# Mutating a minibinder against a Caulobacter GreA/GreB domain protein

The target was a transcription elongation factor GreA/GreB C-terminal domain-containing protein from an unclassified Caulobacter.

Target sequence: MTERPPLHLAEADFDALSVLVGDHPSTDAPGPALLAEELARAKVVAEADLPVGAVRLGSEVAYFDSRSKMIRRVVLVPPAEADLTARRVSVLTPVGAALIGLSAGDAFCDDSGRELRVIEVVAPGALV

Starting minibinder: PREAILFFLKLLVKVKEAKSKEEAEKLKAEGQKAYKEITKKIESKTLEGLYNWFIKEAEKRLNA

A model of the two together, with the target as the first chain:
């Protein structure tokens, strides 16, 4: 609908996310389609040029979900590492795909009017 | 390889948003021509997956 600013992805993240999308092609699932759209508009940058606080593969994200009116915390992971009991959410889910590339204060709004607003981002490596 | 992947990601988005069968046909033809040229130089499983997805989406619009 309204165009959003280009999201920034590190080269390694673009490459990894592209492999995931290519391996899990969507027929009608909304997550892979959204991620493909985001990759299509991404600005790929060197690791050093990636904005601090951008949501990446491996980030822990606190976000407000307007549908549930709740704040949720998730870690964004590849689908093979997904584990909802540990709040590890695949980037190929609608929520995971929507959060990639946002920063604190940014929001994703879908066609139904649901808003996912990022509150806090913890960079990858906090999981070690 | 990244440029080719990006090219087909953009085609996939365009064909999903195609507003007519004529537009979808043009996009399909463009993608088929580009893929033929690209695969002369590059072999990529990721690119093949994206291409096949693009073709399926184009055909979905043509058969709607």
């Amino acid at each position: 609908m309204t165009e959003r600013p280009p999201l920034h992805l590190a080269e390694a993240d673009f490459d990894a996310l592209s492999v995931l999308v290519g391996d899990h092609p969507s027929t009608d699932a909304p997550g892979p389609a959204l991620l493909a759209e985001e990759l299509a508009r991404a600005k790929v940058v060197a690791e050093a040029d990636l904005p601090v606080g951008a949501v990446r593969l491996g980030s822990e994200v606190a976000y407000f979900d307007s549908r549930s009116k709740m704040i949720r915390r998730v870690v964004l992971v590849p689908p093979a590492e997904a584990d909802l009991t540990a709040r590890r959410v695949s980037v190929l889910t609608p929520v995971g795909a929507a959060l990639i590339g946002l920063s604190a204060g940014d929001a994703f709004c879908d066609d139904s009017g649901r808003e996912l607003r990022v509150i806090e981002v913890v960079a990858p490596g906090a999981l070690v | 390889p990244r440029e080719a992947i990006l090219f087909f990601l953009k085609l996939l988005v365009k064909v999903k948003e195609a507003k007519s069968k004529e537009e979808a046909e043009k996009l399909k033809a463009e993608g088929q021509k580009a893929y033929k040229e690209i695969t002369k130089k590059i072999e990529s499983k990721t690119l093949e997956g994206l291409y096949n997805w693009f073709i399926k989406e184009a055909e979905k619009r043509l058969n709607a």

All structures and binding effects described here were computed from models of the complex, not measured.

## 1. R2A/L6M

R2A/L6M was a much poorer predicted binder than the starting design, which served as the reference. In the binder's first helix, R2 had formed a salt bridge with target D15 and lain against E11 and F14, while L6 had contacted target F14 and A40. Alanine cannot make that bridge, a plausible cost, but the mutant could not be placed reliably on the target.

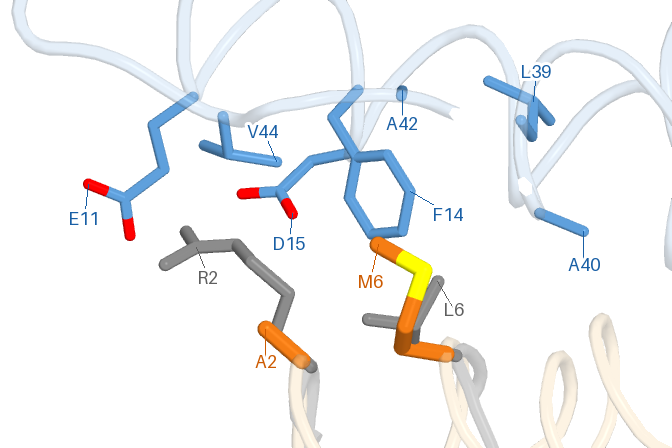
R2A/L6M near target E11, F14, D15 and A40, with old side chains in gray, new ones in orange and target residues in blue. These views use one predicted model apiece and draw its polar contacts as dashes; the text goes by what most predictions agree on, which may be fewer bonds.

## 2. K16E/L50M

K16E/L50M was predicted to bind far more weakly. Binder K16 had only grazed target A33, and L50, in the third helix, had rested on target G22. No dependable model emerged, and these modest contacts did not explain the drop.

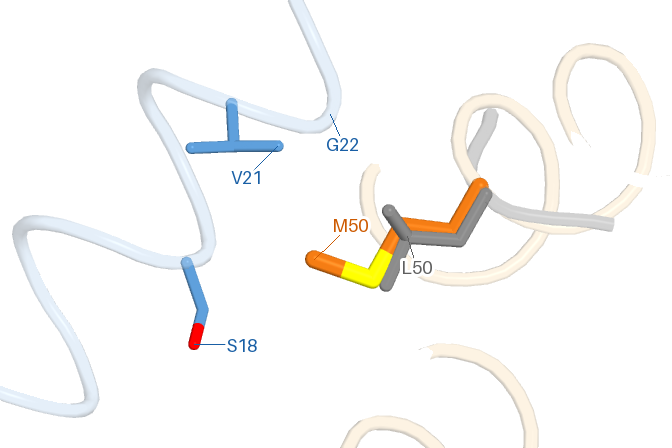
L50M near target S18, V21 and G22.

## 3. L9N/K10M/K60R

The calculation strongly disfavored L9N/K10M/K60R. Binder L9 had covered a hydrophobic patch of target F14, A36, L39 and A40, with K10 brushing A40 and K60 paired with target D28. The mutant's position was uncertain, but polar asparagine probably suited that patch poorly.

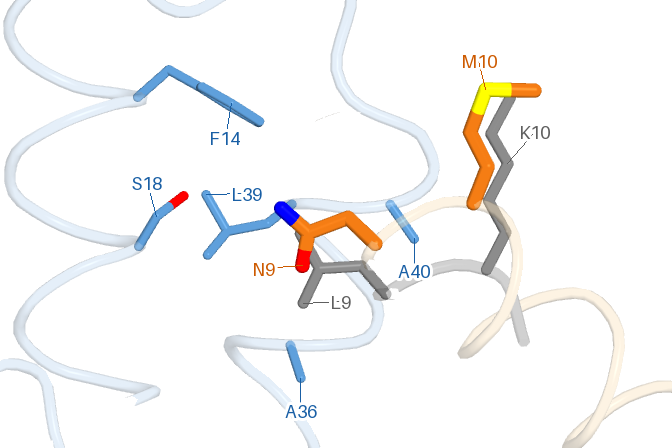
L9N/K10M near target F14, A36, L39 and A40.

## 4. R2K/L12F/K16M

R2K/L12F/K16M was predicted to bind worse, and yielded no trustworthy arrangement. Binder L12 and K16 had scarcely reached target A36 and A33. Lysine kept the charge of R2 but lacks its broad guanidinium group, which may have mattered for pairing with target D15.

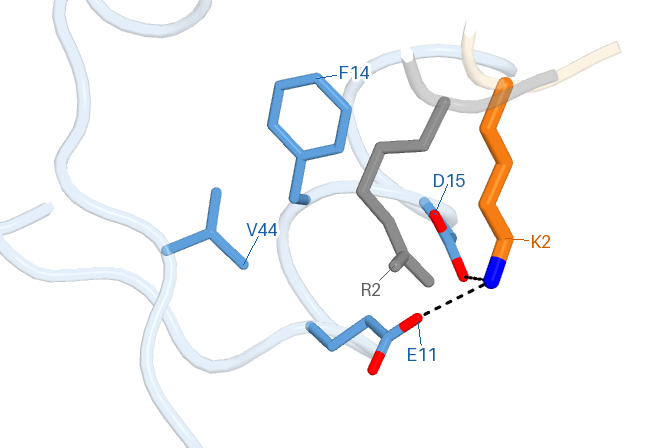
R2K near target E11, F14 and D15.

## 5. L9H/K16R

L9H/K16R was predicted to be deleterious. Binder H9 kept the leucine's contacts with target L39 and A40 but lost F14 and A36, suggesting that its flat, polar ring fitted the patch less well. R16 only skimmed target A33 and E37, and binder L50 came off target G22.

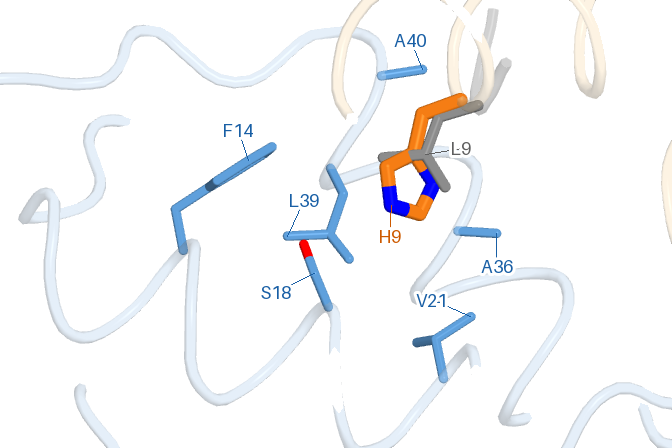
L9H near target F14, A36, L39 and A40.

## 6. R2L/K10A/E57Q

R2L/K10A/E57Q was a poorer predicted binder and docked differently. Binder residue 2 left target E11, F14 and D15 for T27 and A33, residue 57 moved from near target S26 and T27 toward E11, and A10 made no lasting contact. The lost salt bridge may have helped orient the binder.

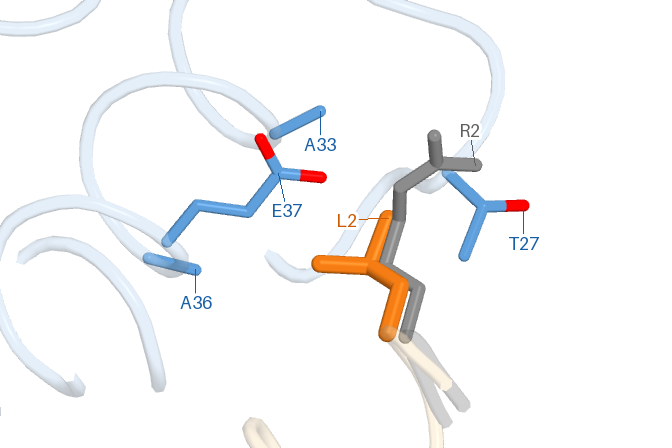
R2L near target T27 and A33, with the old binder laid onto the new pose.

## 7. K10M/W53Q

K10M/W53Q was predicted to bind much worse. Binder K10 had been marginal, but W53 had nestled among target V21, P25, S26, P32, A33 and A36 and hydrogen-bonded to the S26 backbone. Although the mutant gave no reliable model, losing that large ring was the likelier cause.

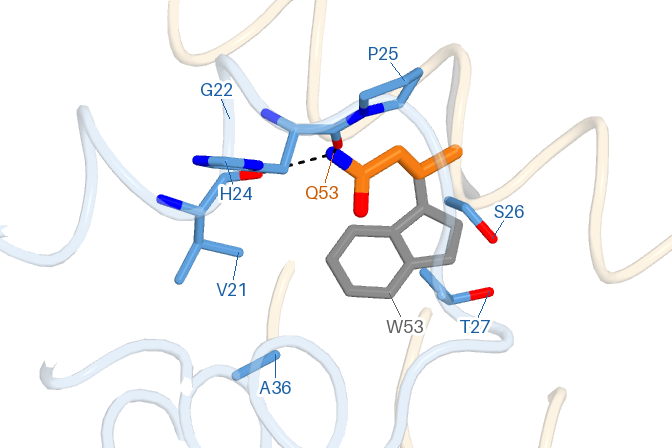
W53Q near target V21, P25, S26 and A36.

## 8. V13H/W53K

V13H/W53K was disfavored by the calculation. Binder H13 gave up the valine's contact with target E37. K53 hydrogen-bonded to the backbone of target V21 and H24 and touched G22 and T27, which apparently did not replace the tryptophan's broad packing.

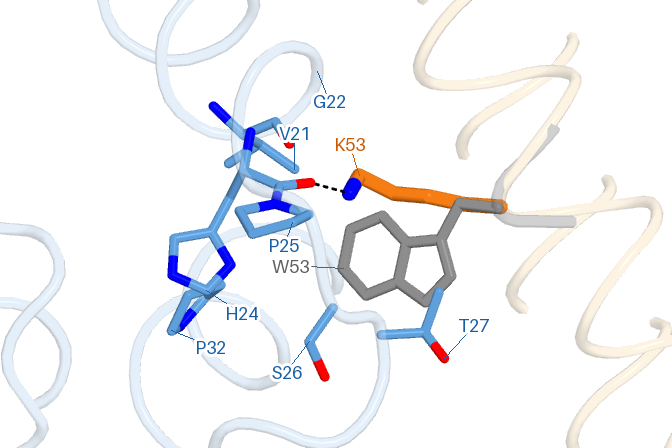
W53K near target V21, G22, H24 and T27.

## 9. I5T/K10Y/K60R

I5T/K10Y/K60R was predicted to bind more weakly. Binder R60 kept the salt bridge to target D28 and added hydrogen bonds to T27, which binder K56 now also touched. T5 still met target F14 and Y10 remained marginal, but binder L6 lost target A40. Thinner hydrophobic packing along the first helix may have outweighed the gains.

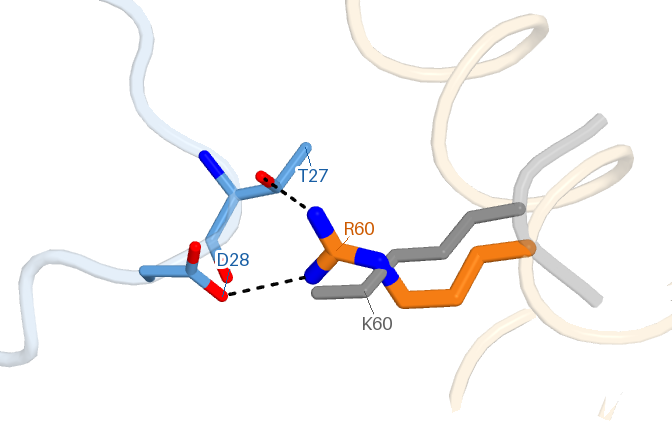
K60R near target T27 and D28.

## 10. R2L/L6I

R2L/L6I was a far poorer predicted binder, with no well-defined placement. Leucine could not reproduce the bridge from binder R2 to target D15, and β-branched isoleucine may have fitted differently against target F14 and A40. Their effects could not be separated.

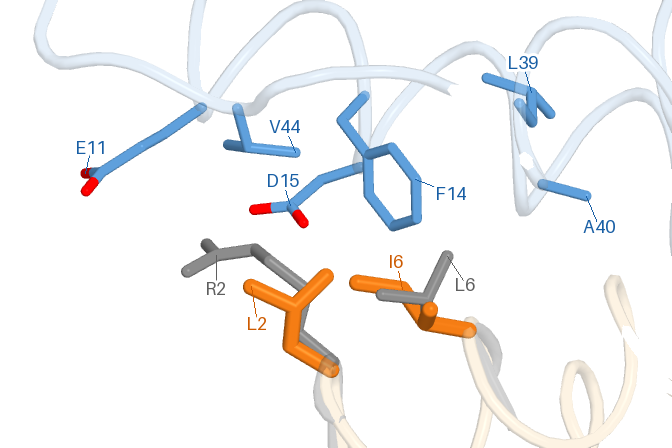
R2L/L6I, laid onto the earlier design's pose, near target F14, D15 and A40.

## 11. L6Q/K10Q

L6Q/K10Q was predicted to bind more tightly and became the reference. Binder Q6 preserved the leucine's packing on target F14 and A40 while hydrogen-bonding to the backbone of L39, A40 and A42. Q10 went from grazing A40 to resting on it and bonding to its backbone.

A target helix ends here, and helix ends expose backbone groups that glutamine amides can satisfy. This probably outweighed binder W53 losing its packing on target P25 and S26, though neither glutamine was tested alone.

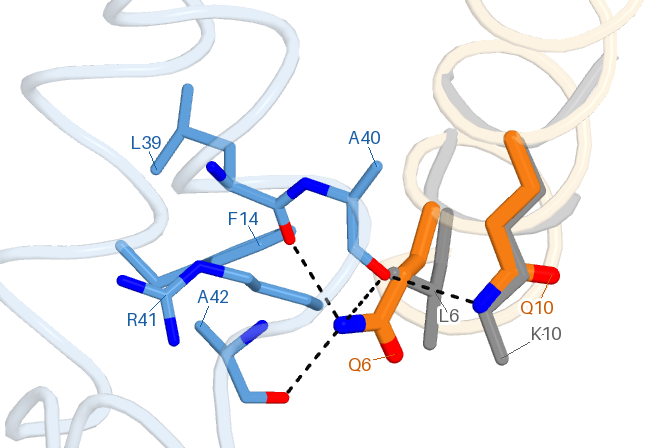
L6Q/K10Q near target F14, L39, A40 and A42.

## 12. R2E/Q6F/L12E

R2E/Q6F/L12E was predicted to be highly deleterious, and its position was unresolved. Glutamate at binder position 2 would be expected to repel target E11 and D15, and phenylalanine cannot make the side-chain hydrogen bonds of Q6. Binder L12 had hardly touched target A36.

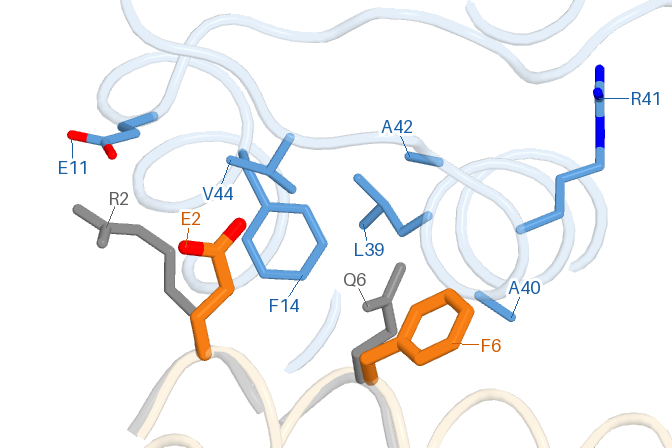
R2E/Q6F, laid onto the earlier design's pose, near target E11, F14, L39 and A40.

## 13. K16M/G49N

K16M/G49N was a better predicted binder, and both mutations were carried forward. Binder G49 had only brushed target G22, whereas N49 lay against it and hydrogen-bonded to D23. Binder W53 also regained target P25 and S26. M16, like the lysine, just reached target A33, so the contacts pointed more toward N49 without isolating it.

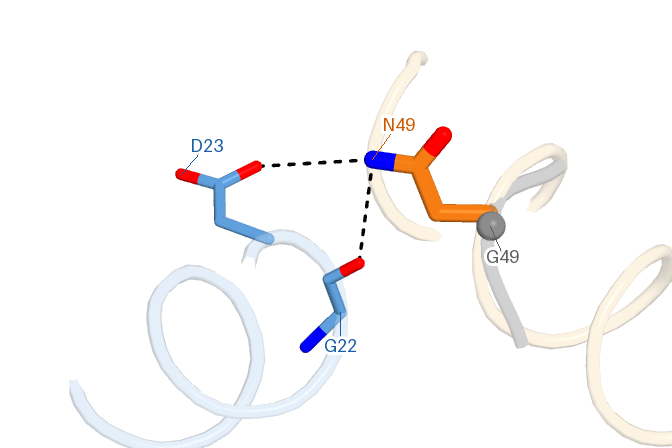
G49N near target G22 and D23.

## 14. R2K/L12M/L50N

R2K/L12M/L50N was predicted to bind far worse. Binder K2 kept target F14 and V44 but lost E11 and the D15 salt bridge, suggesting that charge alone was insufficient. N50 traded light contact with target V21 and G22 for a hydrogen bond to the S18 backbone. M12 stayed peripheral, and binder L9 lost target F14.

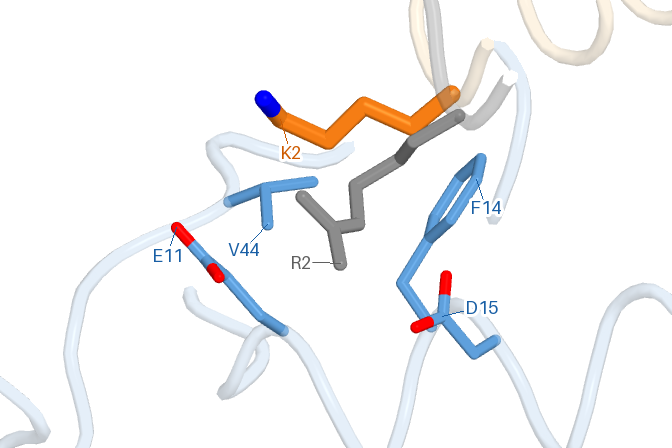
R2K near target E11, F14, D15 and V44.

## 15. Q6K/M16H/L50D

Q6K/M16H/L50D was heavily disfavored by the calculation. Binder K6 retained target F14 and the backbone bond to A42 but lost L39 and A40. H16 had no steady partner, and D50 put a charge near target S18 and G22 with little contact. Binder K56 gained target S26, but L9 lost F14 and A36, so the first helix was probably less well seated.

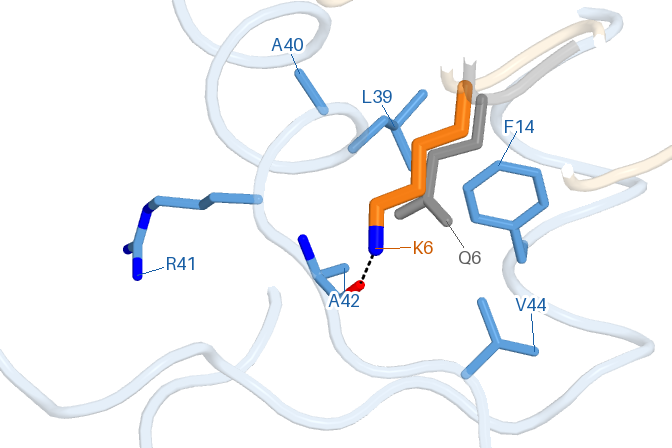
Q6K near target F14, L39, A40 and A42.

## 16. P1S/E17R/A24V

P1S/E17R/A24V was predicted to be beneficial and became the reference. Binder E17 had made no lasting contact, but R17 formed a salt bridge with target E37, replacing a like charge with an opposite one. That was the likeliest explanation, since binder positions 1 and 24 had no steady target contact before or after, though indirect effects remained possible.

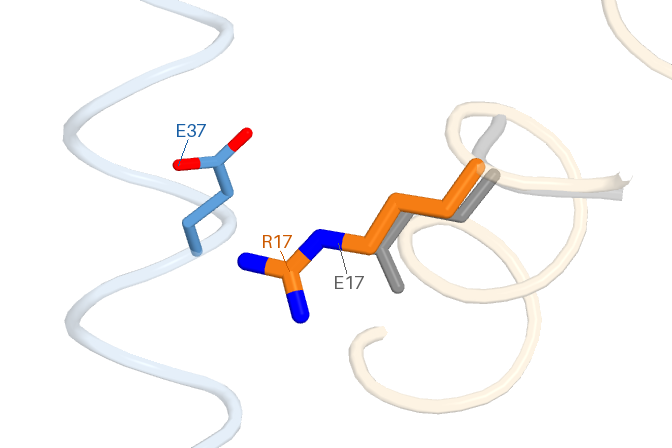
E17R near target E37.

## 17. L50M/E57T

L50M/E57T was predicted to be neutral, and the reference was kept. Binder residue 50 shifted from target G22 to S18, while T57 still touched target T27 without the glutamate's hydrogen bond. This tolerance hinted that K16E drove the loss in mutant 2, although the background differed.

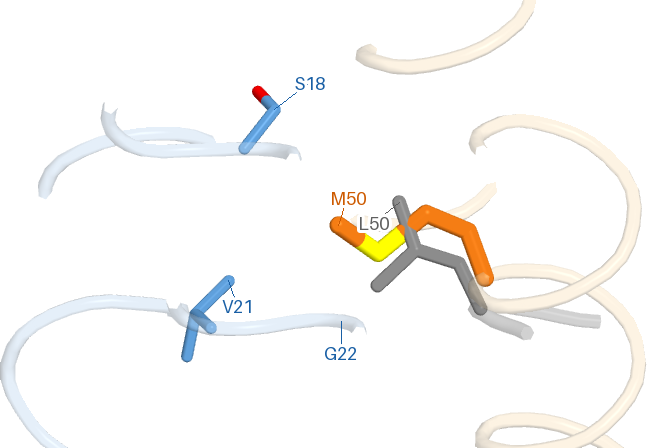
L50M near target S18, V21 and G22.

## What the predictions favor

The best design was mutant 16, carrying P1S/L6Q/K10Q/K16M/E17R/A24V/G49N. It had a confidently modelled interface and was predicted to bind far better than the start.

Final minibinder: SREAIQFFLQLLVKVMRAKSKEEVEKLKAEGQKAYKEITKKIESKTLENLYNWFIKEAEKRLNA

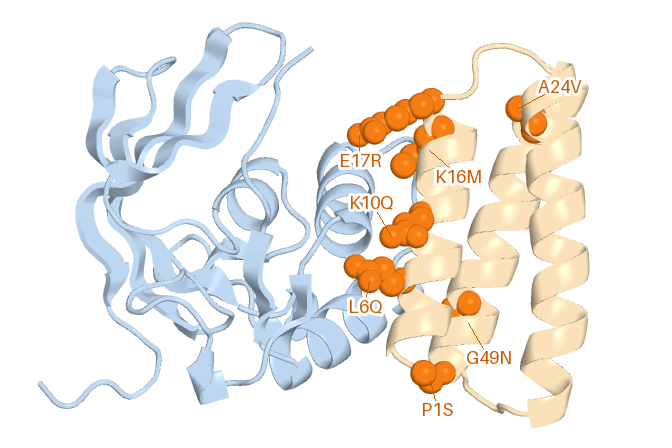
The final complex, with the target in pale blue, the binder in pale orange and side chains that differ from the start as orange spheres.

Mutations always came in groups, so individual preferences remain inferences. The predictions favored hydrophobic anchors on two binder helices: I5 on target F14, L9 on target A36, L39 and A40, and the large W53 ring among target V21, P25, S26, P32 and A36. Around them, they favored amides, with binder Q6 and Q10 meeting the target backbone at L39, A40 and A42, and N49 reaching target D23. Positive binder residues matched the acidic surface: R2 with target D15, R17 with E37 and K60 with D28. Binder position 50 tolerated leucine or methionine.

The changes to avoid, by these predictions, were replacing binder R2, even with lysine, putting polar residues at positions 5, 9, 50 or 53, and exchanging Q6 for phenylalanine or lysine. Extra hydrogen bonds tended to be favored when the hydrophobic anchors stayed in place.